User: What chemical problem does this site pose? A binder has to cover greasy tryptophan, proline and tyrosine surfaces while also satisfying the glutamines, lysines and acidic side chains crowded around them. The target is a dinitrogenase iron-molybdenum cofactor biosynthesis domain-containing protein from Desulfovibrionaceae, perhaps one domain of it, and the binder is a nanobody.
Target sequence: MKIAVAARKKNNTYMVEPVFGRADLFVLVEENGNDRVVIENPYRDDTEAAGRKVAQWLIQEGVTTVLCGDVGAKTRFYLSEGGIFSGIGYDGTVDEALARFAAS
Starting nanobody: QVQLVESGGGLVQVGGSLRLSCVVSGSISSISVMGWYRQAPGKRREMVADIFNPSNIFYAGSVKGRFTISRDNAKKTSYLQMNNVKPEDTGVYYCRLISRKIYWGQGTQVTVSS

Here is the predicted structure of the unmutated complex.
């Protein structure tokens, strides 16, 4: 299981991003649970097909779950086509979101 | 230590063809996406093409049908075949790759003349 959390950095802490497609970065949590990768959103500034490209990128990374405040309908569709579950309504720190998801 | 080296840029006549290459050197983990971006004078840098794998390739609308991106994973190389070039294709072309972070090349100039 590999989780991608849409995020922004605030005061040395990673916070869940309210809007998926314009997130500053993603925190990728590997299947083993011990490794994290923080990577800038490579499509943040793209004008064409940004949601499709982010979704395809996360599919290519082997992501199975996205956590975010909200994910637009078109992007949810692209994610679901690649077998990615979209967890919406998350807020707070990335760690708090991951803990809430694990308890669900 | 990771370097992206573009080659193949230059002067080309309207309607002509040009092939750009980008070779990745240095120690890098797996590369998930290779792409090409371009910037004309006075304009923002724009996506030209991204290749995730042979079945998932994205083109800017302005180049679809004229440009073809490919990648050779063994050689860590991407190619951009530019056919039927137009004056608006003039600009600096940048290779980009996505691995555990985003890497950019230095750029290669393409100039389309009539």
């Amino acid at each position: 299981m590999k989780i991608a959390v849409a995020a922004r950095k605030k005061n040395n802490t990673y916070m869940v991003e309210p809007v998926f497609g314009r997130a500053d970065l993603f925190v990728l949590v590997e299947e083993n649970g011990n490794d994290r990768v923080v990577i800038e959103n490579p499509y943040r500034d793209d004008t064409e097909a940004a949601g499709r490209k982010v979704a395809q990128w996360l599919i290519q990374e082997g992501v199975t779950t996205v956590l975010c405040g909200d994910v637009g309908a078109k992007t949810r569709f692209y994610l679901s086509e690649g077998g990615i579950f979209s967890g919406i309504g998350y807020d707070g720190t990335v760690d708090e979101a991951l803990a809430r998801f694990a308890a669900s | 230590q990771v370097q992206l080296v573009e080659s193949g840029g230059g002067l080309v006549q309207v309607g002509g063809s040009l092939r750009l290459s980008c070779v990745v050197s240095g120690s890098i983990s797996s590369i998930s996406v290779m792409g090409w971006y371009r910037q004309a004078p006075g304009k923002r840098r724009e996506m030209v093409a991204d290749i995730f794998n042979p079945s998932n390739i994205f083109y800017a609308g302005s180049v679809k049908g004229r440009f073809t991106i490919s990648r050779d994973n063994a050689k860590k190389t991407s190619y951009l075949q530019m056919n039927n070039v137009k004056p608006e294709d003039t600009g600096v072309y940048y290779c980009r790759l996505i691995s555990r972070k985003i890497y950019w090349g230095q750029g290669t100039q393409v100039t389309v003349s009539s």

Model: The target offers a helix bearing Arg52, Lys53, Gln56, Trp57, Gln60 and Glu61, a strand running from Val37 to Glu40, and loops holding Pro42, Tyr43, Asp46 and Glu48. The nanobody, numbered straight along its chain, meets them mainly with its three CDR loops. Structures and verdicts here all come from computed predictions, not from measurements, so whether any design really binds is unknown. Each mutant is compared with the incumbent, the best design so far, which at first is the starting nanobody.

User: Take Phe52 to Trp in CDR2 together with Arg100 to Gly in CDR3. The binder's Phe52 packs against target Tyr43, Lys53, Gln56 and Trp57, and its backbone hydrogen-bonds to Gln60. Arg100 only grazes Val37 and Ile39. Is this mutant predicted to bind the target more strongly?

Model: No, it is predicted to bind far more weakly, and the starting design remains the incumbent. The model gives no trustworthy placement for either new side chain, so their contacts can't be read. Tryptophan may be too large for the space phenylalanine fills, but the glycine could matter as well.

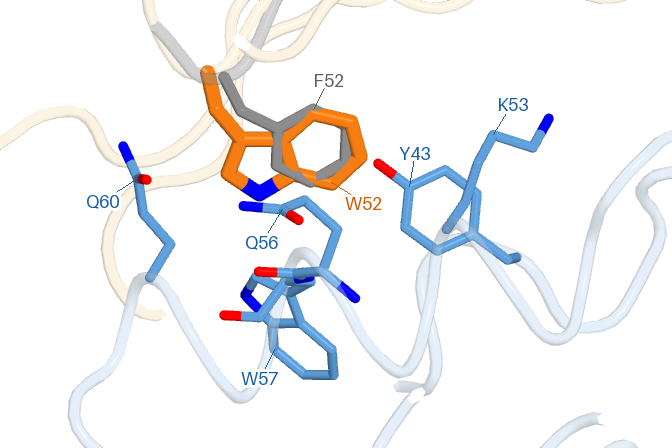
Phe52 to Trp, laid onto the earlier pose, with the old side chain gray, the new one orange and target residues Tyr43, Lys53, Gln56, Trp57 and Gln60 blue. In every panel, a dashed line is a polar contact in that particular model; the text follows the consensus of the predictions, so the two can differ.

User: Next, Asn56 to Val in CDR2 with Arg100 to Phe in CDR3. Asn56 packs on the target's Gln56, and Arg100 still just skims Val37 and Ile39. Might this mutant be expected to bind more poorly?

Model: No; predicted binding is about the same, so the incumbent doesn't change. Val56 still packs on the target's Gln56, while Phe100 lightly meets Ile39 and Glu61. Each new side chain roughly replaces the modest contact of the old one, which probably explains the tie.

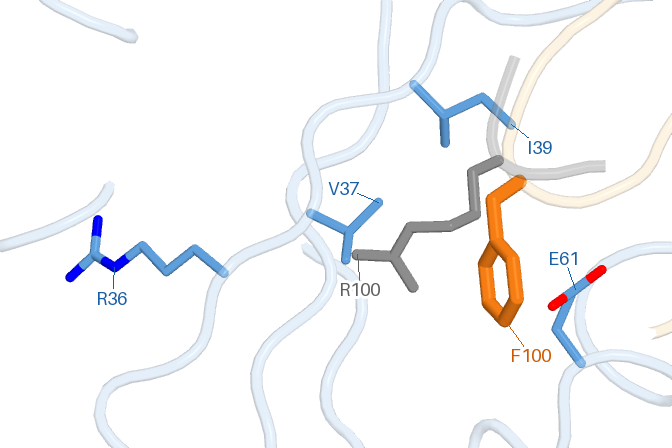
Arg100 to Phe near target residues Arg36, Val37, Ile39 and Glu61.

User: Now Ser32 to Leu in CDR1, alone. Ser32 hydrogen-bonds to target Gln60 through its backbone and to Glu61 through its side chain. Statement: this mutation would impair recognition of the target in the model. True?

Model: True; recognition is predicted to be greatly impaired, and the starting design stays in place. Leu32 has no reliable modelled position. The likely reason is polarity: leucine can't hydrogen-bond to Glu61 through its side chain, and it sets a greasy group beside a charged one.

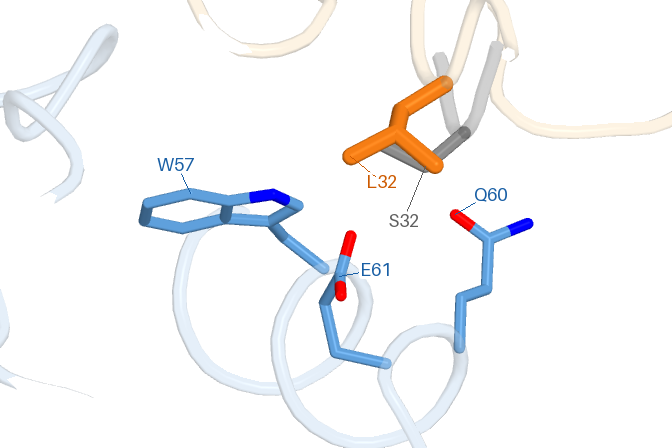
Ser32 to Leu beside target residues Trp57, Gln60 and Glu61.

User: What about Ser32 to Ala with Asn53 to Lys in CDR2? Ser32 makes those same two bonds, and Asn53 hydrogen-bonds to the target's Gln60. Compared with the incumbent, does this mutant improve predicted binding?

Model: No, predicted binding declines sharply, and the incumbent holds. Neither replacement can be placed with confidence. Alanine lacks the hydroxyl that serves Glu61, which may contribute, but the longer, charged lysine arrives at the same time and the two effects can't be told apart.

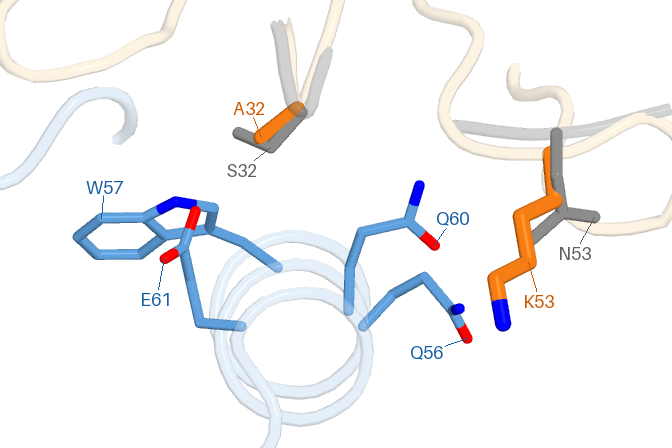
Ser32 to Ala and Asn53 to Lys, laid onto the earlier pose, with target residues Gln56, Trp57, Gln60 and Glu61.

User: Consider Phe52 to Ala by itself. The phenylalanine covers target Tyr43, Lys53, Gln56 and Trp57, with its backbone bonded to Gln60. Is it correct to say that this mutant outperforms the incumbent in predicted binding?

Model: Incorrect; it is predicted to underperform by a wide margin, so Phe52 stays. The model offers no dependable view of Ala52. Here a single mutation carries the whole loss, and the probable cause is size: a methyl group can't cover the surface that an aromatic ring does.

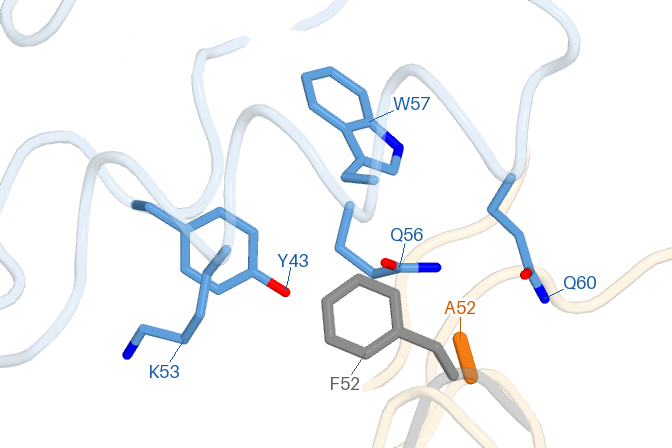
Phe52 to Ala, laid onto the earlier pose, with target residues Tyr43, Lys53, Gln56, Trp57 and Gln60.

User: Then Phe52 to Pro with Ile98 to Phe in CDR3. Phe52 has the contacts just described, and Ile98 packs on target Pro42 and Trp57. Is this mutant predicted to bind more strongly?

Model: No, it appears far weaker in the prediction, and the incumbent is unchanged. Contacts for Pro52 and Phe98 are too uncertain to describe. Proline removes the aromatic ring at 52, a plausible cause, though the bulkier side chain at 98 may also do harm.

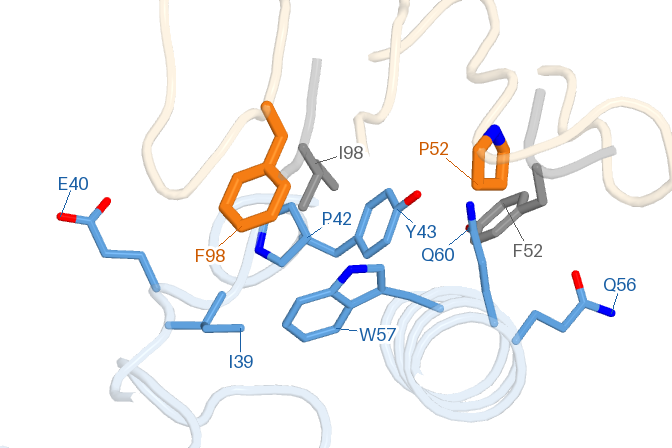
Ile98 to Phe and Phe52 to Pro with target residues Ile39, Glu40, Pro42, Tyr43, Gln56, Trp57 and Gln60.

User: Try Ile98 to Asn alone. The isoleucine sits against Pro42 and Trp57 of the target. Might this mutant be expected to bind more poorly?

Model: Yes, much poorer binding is expected, and Ile98 is kept. No firm contacts emerge for Asn98. A polar amide is probably a bad match for the nonpolar surfaces of proline and tryptophan.

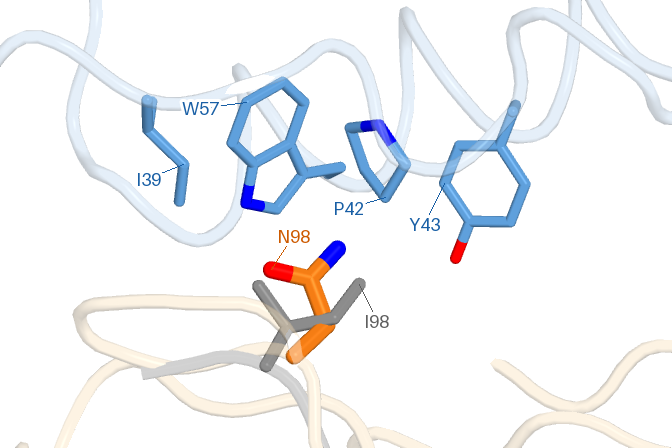
Ile98 to Asn, laid onto the earlier pose, with target residues Ile39, Pro42, Tyr43 and Trp57.

User: Ser32 to Leu returns, now with Asn53 to Ser. Ser32 bonds to Gln60 and Glu61 of the target, and Asn53 to Gln60. Statement: this pair would impair recognition in the model. True?

Model: True, and the predicted impairment is large; the starting design is still the incumbent. Both new residues lack a believable modelled position. Ser32 to Leu already fails alone, so its lost polarity may be enough to explain this result, and the effect of Ser53 stays hidden.

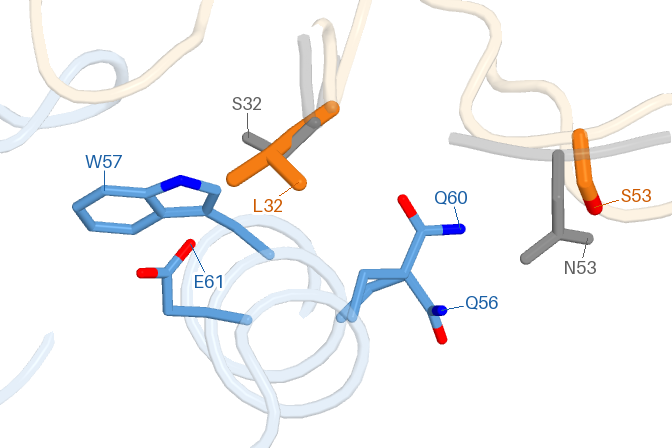
Ser32 to Leu and Asn53 to Ser with target residues Gln56, Trp57, Gln60 and Glu61.

User: Next come Ser30 to His in CDR1 and Tyr59 to Asn at the end of CDR2. Neither Ser30 nor Tyr59 holds a steady contact with the target. Compared with the incumbent, does this mutant improve predicted binding?

Model: Yes, predicted binding improves greatly, and this mutant becomes the incumbent, carrying both His30 and Asn59. His30 now hydrogen-bonds to the target's Glu61, whereas Asn59 still has no steady contact. The new polar partner for Glu61 is a reasonable explanation, but the mutations come together, so a share for Asn59 can't be excluded.

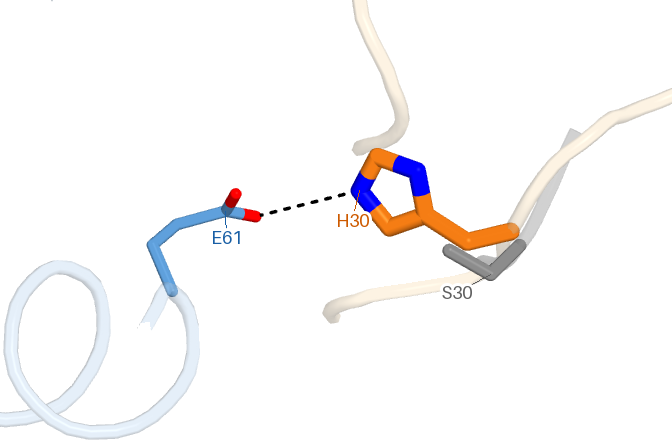
Ser30 to His beside target residue Glu61.

User: On that background, take Ser32 to Tyr with Phe52 to Val. Ser32 keeps its bonds to Gln60 and Glu61, while Phe52 packs on target Lys53, Gln56 and Trp57 and bonds to Gln60 through its backbone. Is it correct to say that this mutant outperforms the incumbent in predicted binding?

Model: Incorrect; it falls far short in the prediction, and the His30, Asn59 design continues. Neither Tyr32 nor Val52 settles into a clear set of contacts. Valine is smaller than phenylalanine and has no ring, which may cost coverage, while tyrosine adds bulk where serine is small. The pair doesn't say which matters more.

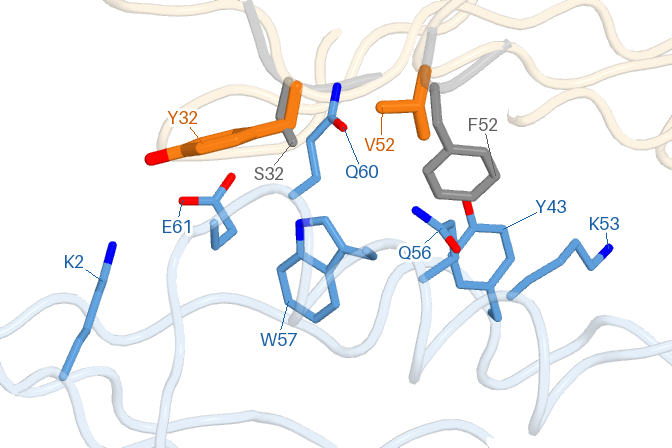
Ser32 to Tyr and Phe52 to Val, laid onto the earlier pose, with target residues Lys2, Tyr43, Lys53, Gln56, Trp57, Gln60 and Glu61.

User: Now Asp50 to Gly and Asn56 to Gly, both in CDR2. Asp50 hydrogen-bonds to and packs on target Tyr43, though its negative charge lies close to that of Asp46. Asn56 packs on the target's Gln56. Is this mutant predicted to bind more strongly?

Model: No, it is predicted to bind far more weakly, and the incumbent stays. The model is unsure where both glycines lie. Glycine has no side chain to replace either contact, a likely reason for the loss, but the two positions aren't separated here.

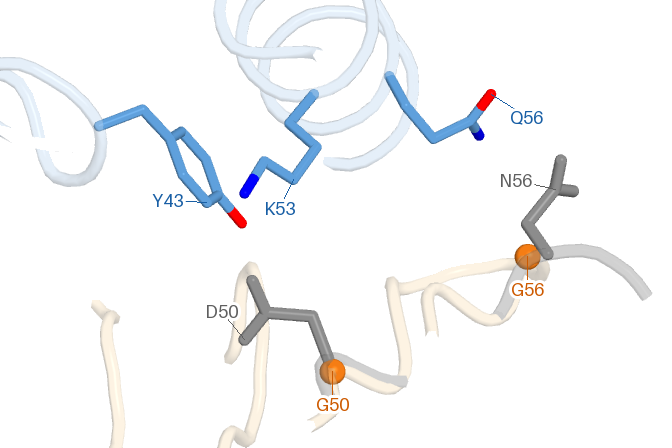
Asp50 to Gly and Asn56 to Gly, laid onto the earlier pose, with target residues Tyr43, Lys53 and Gln56.

User: Phe52 to Tyr is a gentler change: the ring remains and a hydroxyl is added. The phenylalanine packs on Lys53, Gln56 and Trp57, with its backbone bonded to Gln60. Might this mutant be expected to bind more poorly?

Model: Yes, poorer binding is expected, though the drop is less severe than with Phe52 to Ala; the incumbent is retained. Tyr52 is modelled clearly. Its side chain hydrogen-bonds to target Tyr43 and to the backbone of Lys53, it packs on Gln56, Trp57 and Gln60, and its backbone bond to Gln60 survives. Elsewhere, the binder's Met47 gains packing on Lys53, but Ser32 loses its backbone bond to Gln60 and Arg96 its packing on Pro42. The new polar bonds seemingly don't repay those losses.

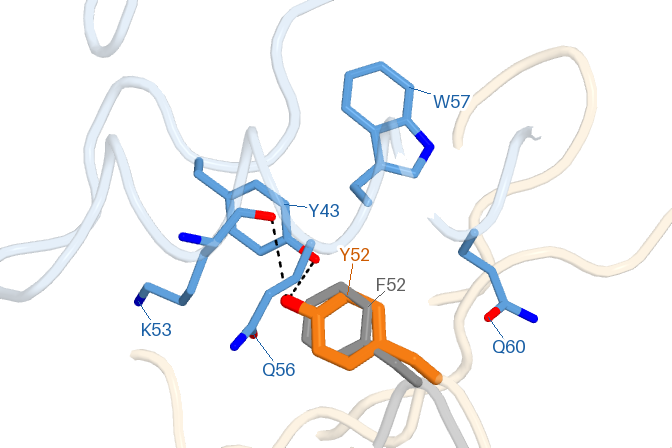
Phe52 to Tyr with target residues Tyr43, Lys53, Gln56, Trp57 and Gln60.

User: In CDR3, take Arg96 to Asn with Ile98 to Leu. The side chain of Arg96 hydrogen-bonds to the backbone of target Pro42 and packs on that residue; Ile98 packs on Pro42, Tyr43 and Trp57. Statement: this pair would impair recognition in the model. True?

Model: True, recognition is predicted to suffer badly, and the incumbent is kept. No contacts can be assigned to Asn96 or Leu98 with any assurance. Asparagine is shorter than arginine and may not reach Pro42, but the altered shape at 98 could be equally to blame.

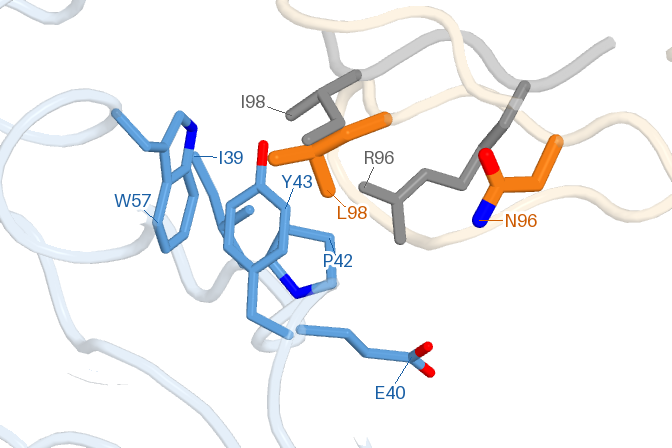
Ile98 to Leu and Arg96 to Asn with target residues Ile39, Glu40, Pro42, Tyr43 and Trp57.

User: Ser32 to Asn comes next, with Asp50 to Ser. Ser32 bonds to Gln60 and Glu61, and Asp50 bonds to Tyr43 while lying near Asp46 of the target. Compared with the incumbent, does this mutant improve predicted binding?

Model: No, predicted binding drops a long way, and nothing is carried forward. The poses of both new side chains are unreliable. Asn32 is still polar, so lost polarity is no ready explanation there; losing the charge at 50 may matter, but this pair can't prove it.

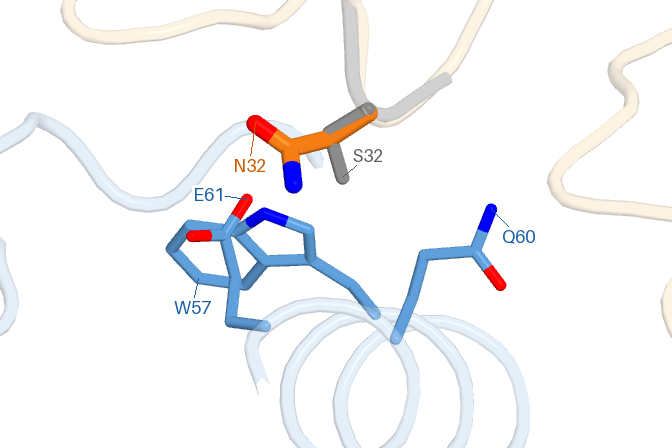
Ser32 to Asn, laid onto the earlier pose, with target residues Trp57, Gln60 and Glu61.

User: So test Asp50 to Ser alone, with the same bond to Tyr43 and the same nearby Asp46 at stake. Is it correct to say that this mutant outperforms the incumbent in predicted binding?

Model: Incorrect; it is predicted to do far worse, so Asp50 stays. The model can't fix Ser50 in place. This mutation alone is enough to account for the previous loss. Serine relieves the repulsion from Asp46, yet its shorter, uncharged side chain is probably a poorer partner for Tyr43.

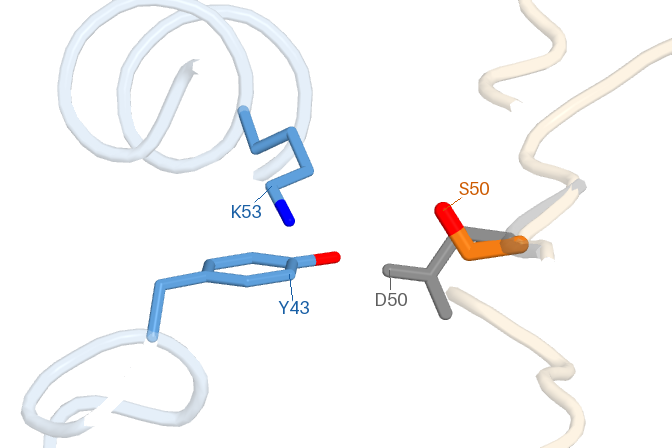
Asp50 to Ser, laid onto the earlier pose, with target residues Tyr43 and Lys53.

User: Consider Asn56 to Tyr with Ile102 to Leu at the end of CDR3. Asn56 packs on the target's Gln56, and Ile102 on Glu40 and Pro42. Is this mutant predicted to bind more strongly?

Model: Yes, it appears to bind more strongly in the prediction, and it becomes the incumbent with both mutations. Tyr56 keeps the packing on Gln56 and adds a hydrogen bond to target Arg52. Leu102 packs on Ile39 as well as Glu40 and Pro42, and Phe52 regains Tyr43. Tyrosine's larger, polar-tipped ring plausibly helps, but the credit can't be divided between the two changes.

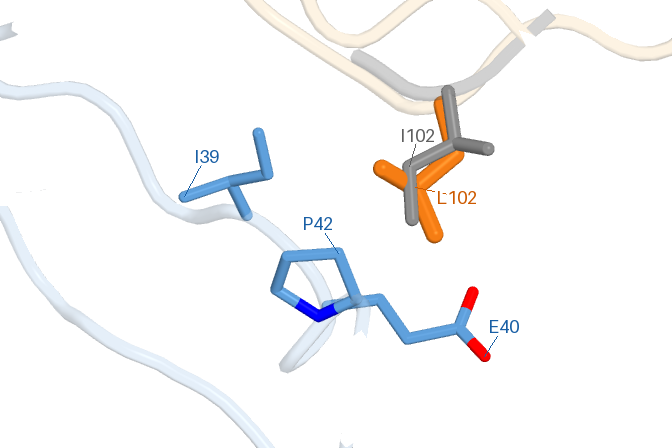
Ile102 to Leu with target residues Ile39, Glu40 and Pro42.

User: From there, His30 to Leu with Ile98 to Leu. His30 hydrogen-bonds to and packs on target Glu61, and Ile98 packs on Pro42, Tyr43 and Trp57. Might this mutant be expected to bind more poorly?

Model: Yes, far poorer binding is expected, and the Tyr56, Leu102 design remains the incumbent. Neither leucine has a position worth interpreting. Leu30 can't hydrogen-bond to Glu61 through its side chain, a likely handicap, but Leu98 changes alongside it.

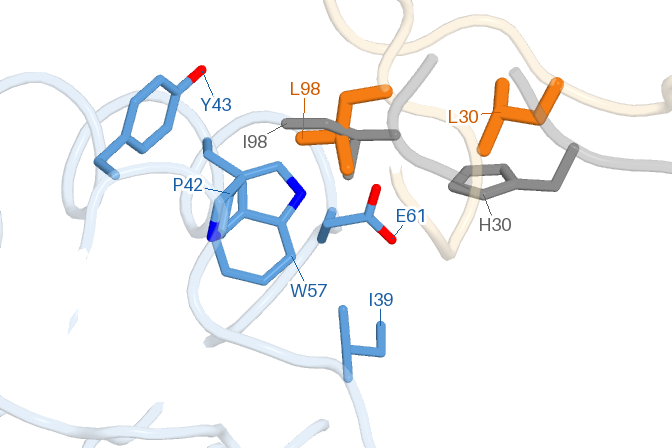
Ile98 to Leu and His30 to Leu with target residues Ile39, Pro42, Tyr43, Trp57 and Glu61.

User: Arg100 to Asn now stands alone. In this incumbent, Arg100 forms a salt bridge with target Asp35 and packs on Val37. Statement: this mutation would impair recognition in the model. True?

Model: Not true; recognition is predicted to improve, and Asn100 joins the incumbent. Asn100 merely brushes Val37, Val38 and Ile39, while Phe52 gains packing on Gln60. Those contacts don't readily explain the gain, since a salt bridge disappears. The lesson is that a visible charge pair isn't always worth keeping.

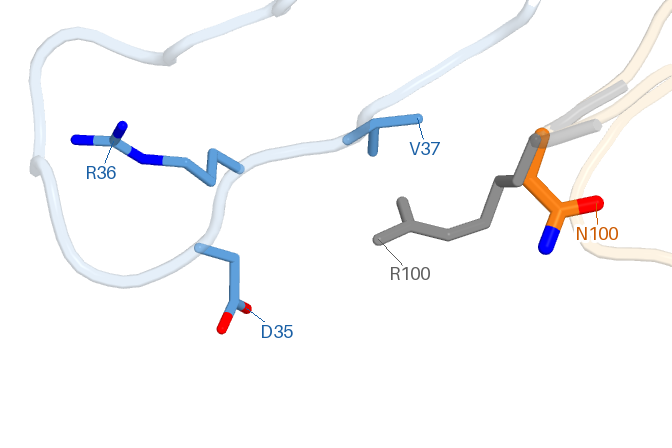
Arg100 to Asn with target residues Asp35, Arg36 and Val37.

User: And Phe52 to Leu with Leu102 to Phe? Phe52 packs on Tyr43, Lys53, Gln56, Trp57 and Gln60, with its backbone bond to Gln60, and Leu102 packs on Ile39, Glu40 and Pro42. Compared with the incumbent, does this mutant improve predicted binding?

Model: No, predicted binding falls steeply, and the incumbent survives. The model commits to no clear contacts for Leu52 or Phe102. Leucine is nonpolar but not aromatic, so losing the ring may hurt; the extra bulk at 102 is a second possible cause.

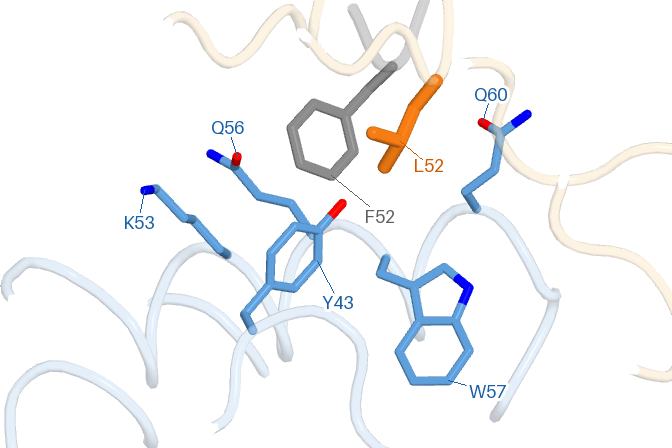
Phe52 to Leu with target residues Tyr43, Lys53, Gln56, Trp57 and Gln60.

User: Which design is best overall, and what does this target want from a binder?

Model: The best is the Arg100 to Asn mutant, which also carries His30, Asn59, Tyr56 and Leu102. It is predicted to bind far better than the starting nanobody.
Best design: QVQLVESGGGLVQVGGSLRLSCVVSGSISHISVMGWYRQAPGKRREMVADIFNPSYIFNAGSVKGRFTISRDNAKKTSYLQMNNVKPEDTGVYYCRLISNKLYWGQGTQVTVSS

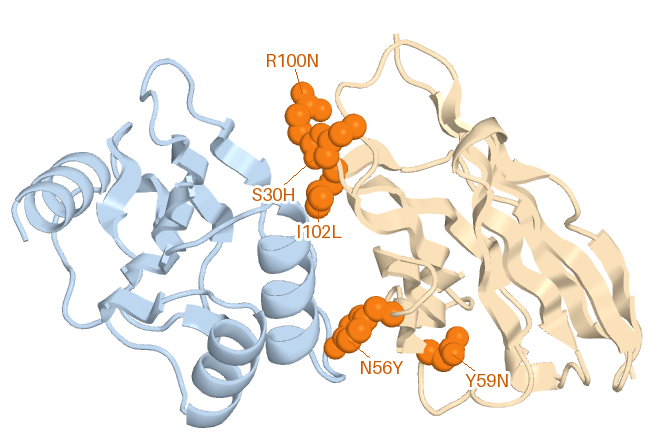
The whole final complex, with the target pale blue, the binder pale orange and the side chains that differ from the start shown as orange spheres.

Model: The predictions favor a greasy core with a polar rim. At 52, keep phenylalanine: alanine alone is far worse and tyrosine alone worse, while every other replacement fails in company. At 98, keep isoleucine against Pro42, Tyr43 and Trp57; asparagine fails alone, and leucine and phenylalanine fail only in pairs, so their own effects are open.

Around that core, keep Asp50 for Tyr43 despite the nearby Asp46, since serine alone is far worse. Keep a small polar serine at 32, facing Gln60 and Glu61; leucine alone is far worse. Histidine at 30 suits Glu61, and tyrosine at 56 reaches Arg52 and Gln56, though both arrive with partner mutations. Leucine at 102 fits Ile39, Glu40 and Pro42 with the same caveat. Arg96 and Asn53 make useful-looking bonds to Pro42 and Gln60, but neither is tested alone. At 100, asparagine is favored over arginine, for reasons the contacts leave unclear.

Avoid shrinking Phe52, putting a polar group at 98 or a greasy one at 32, and removing the charge at 50.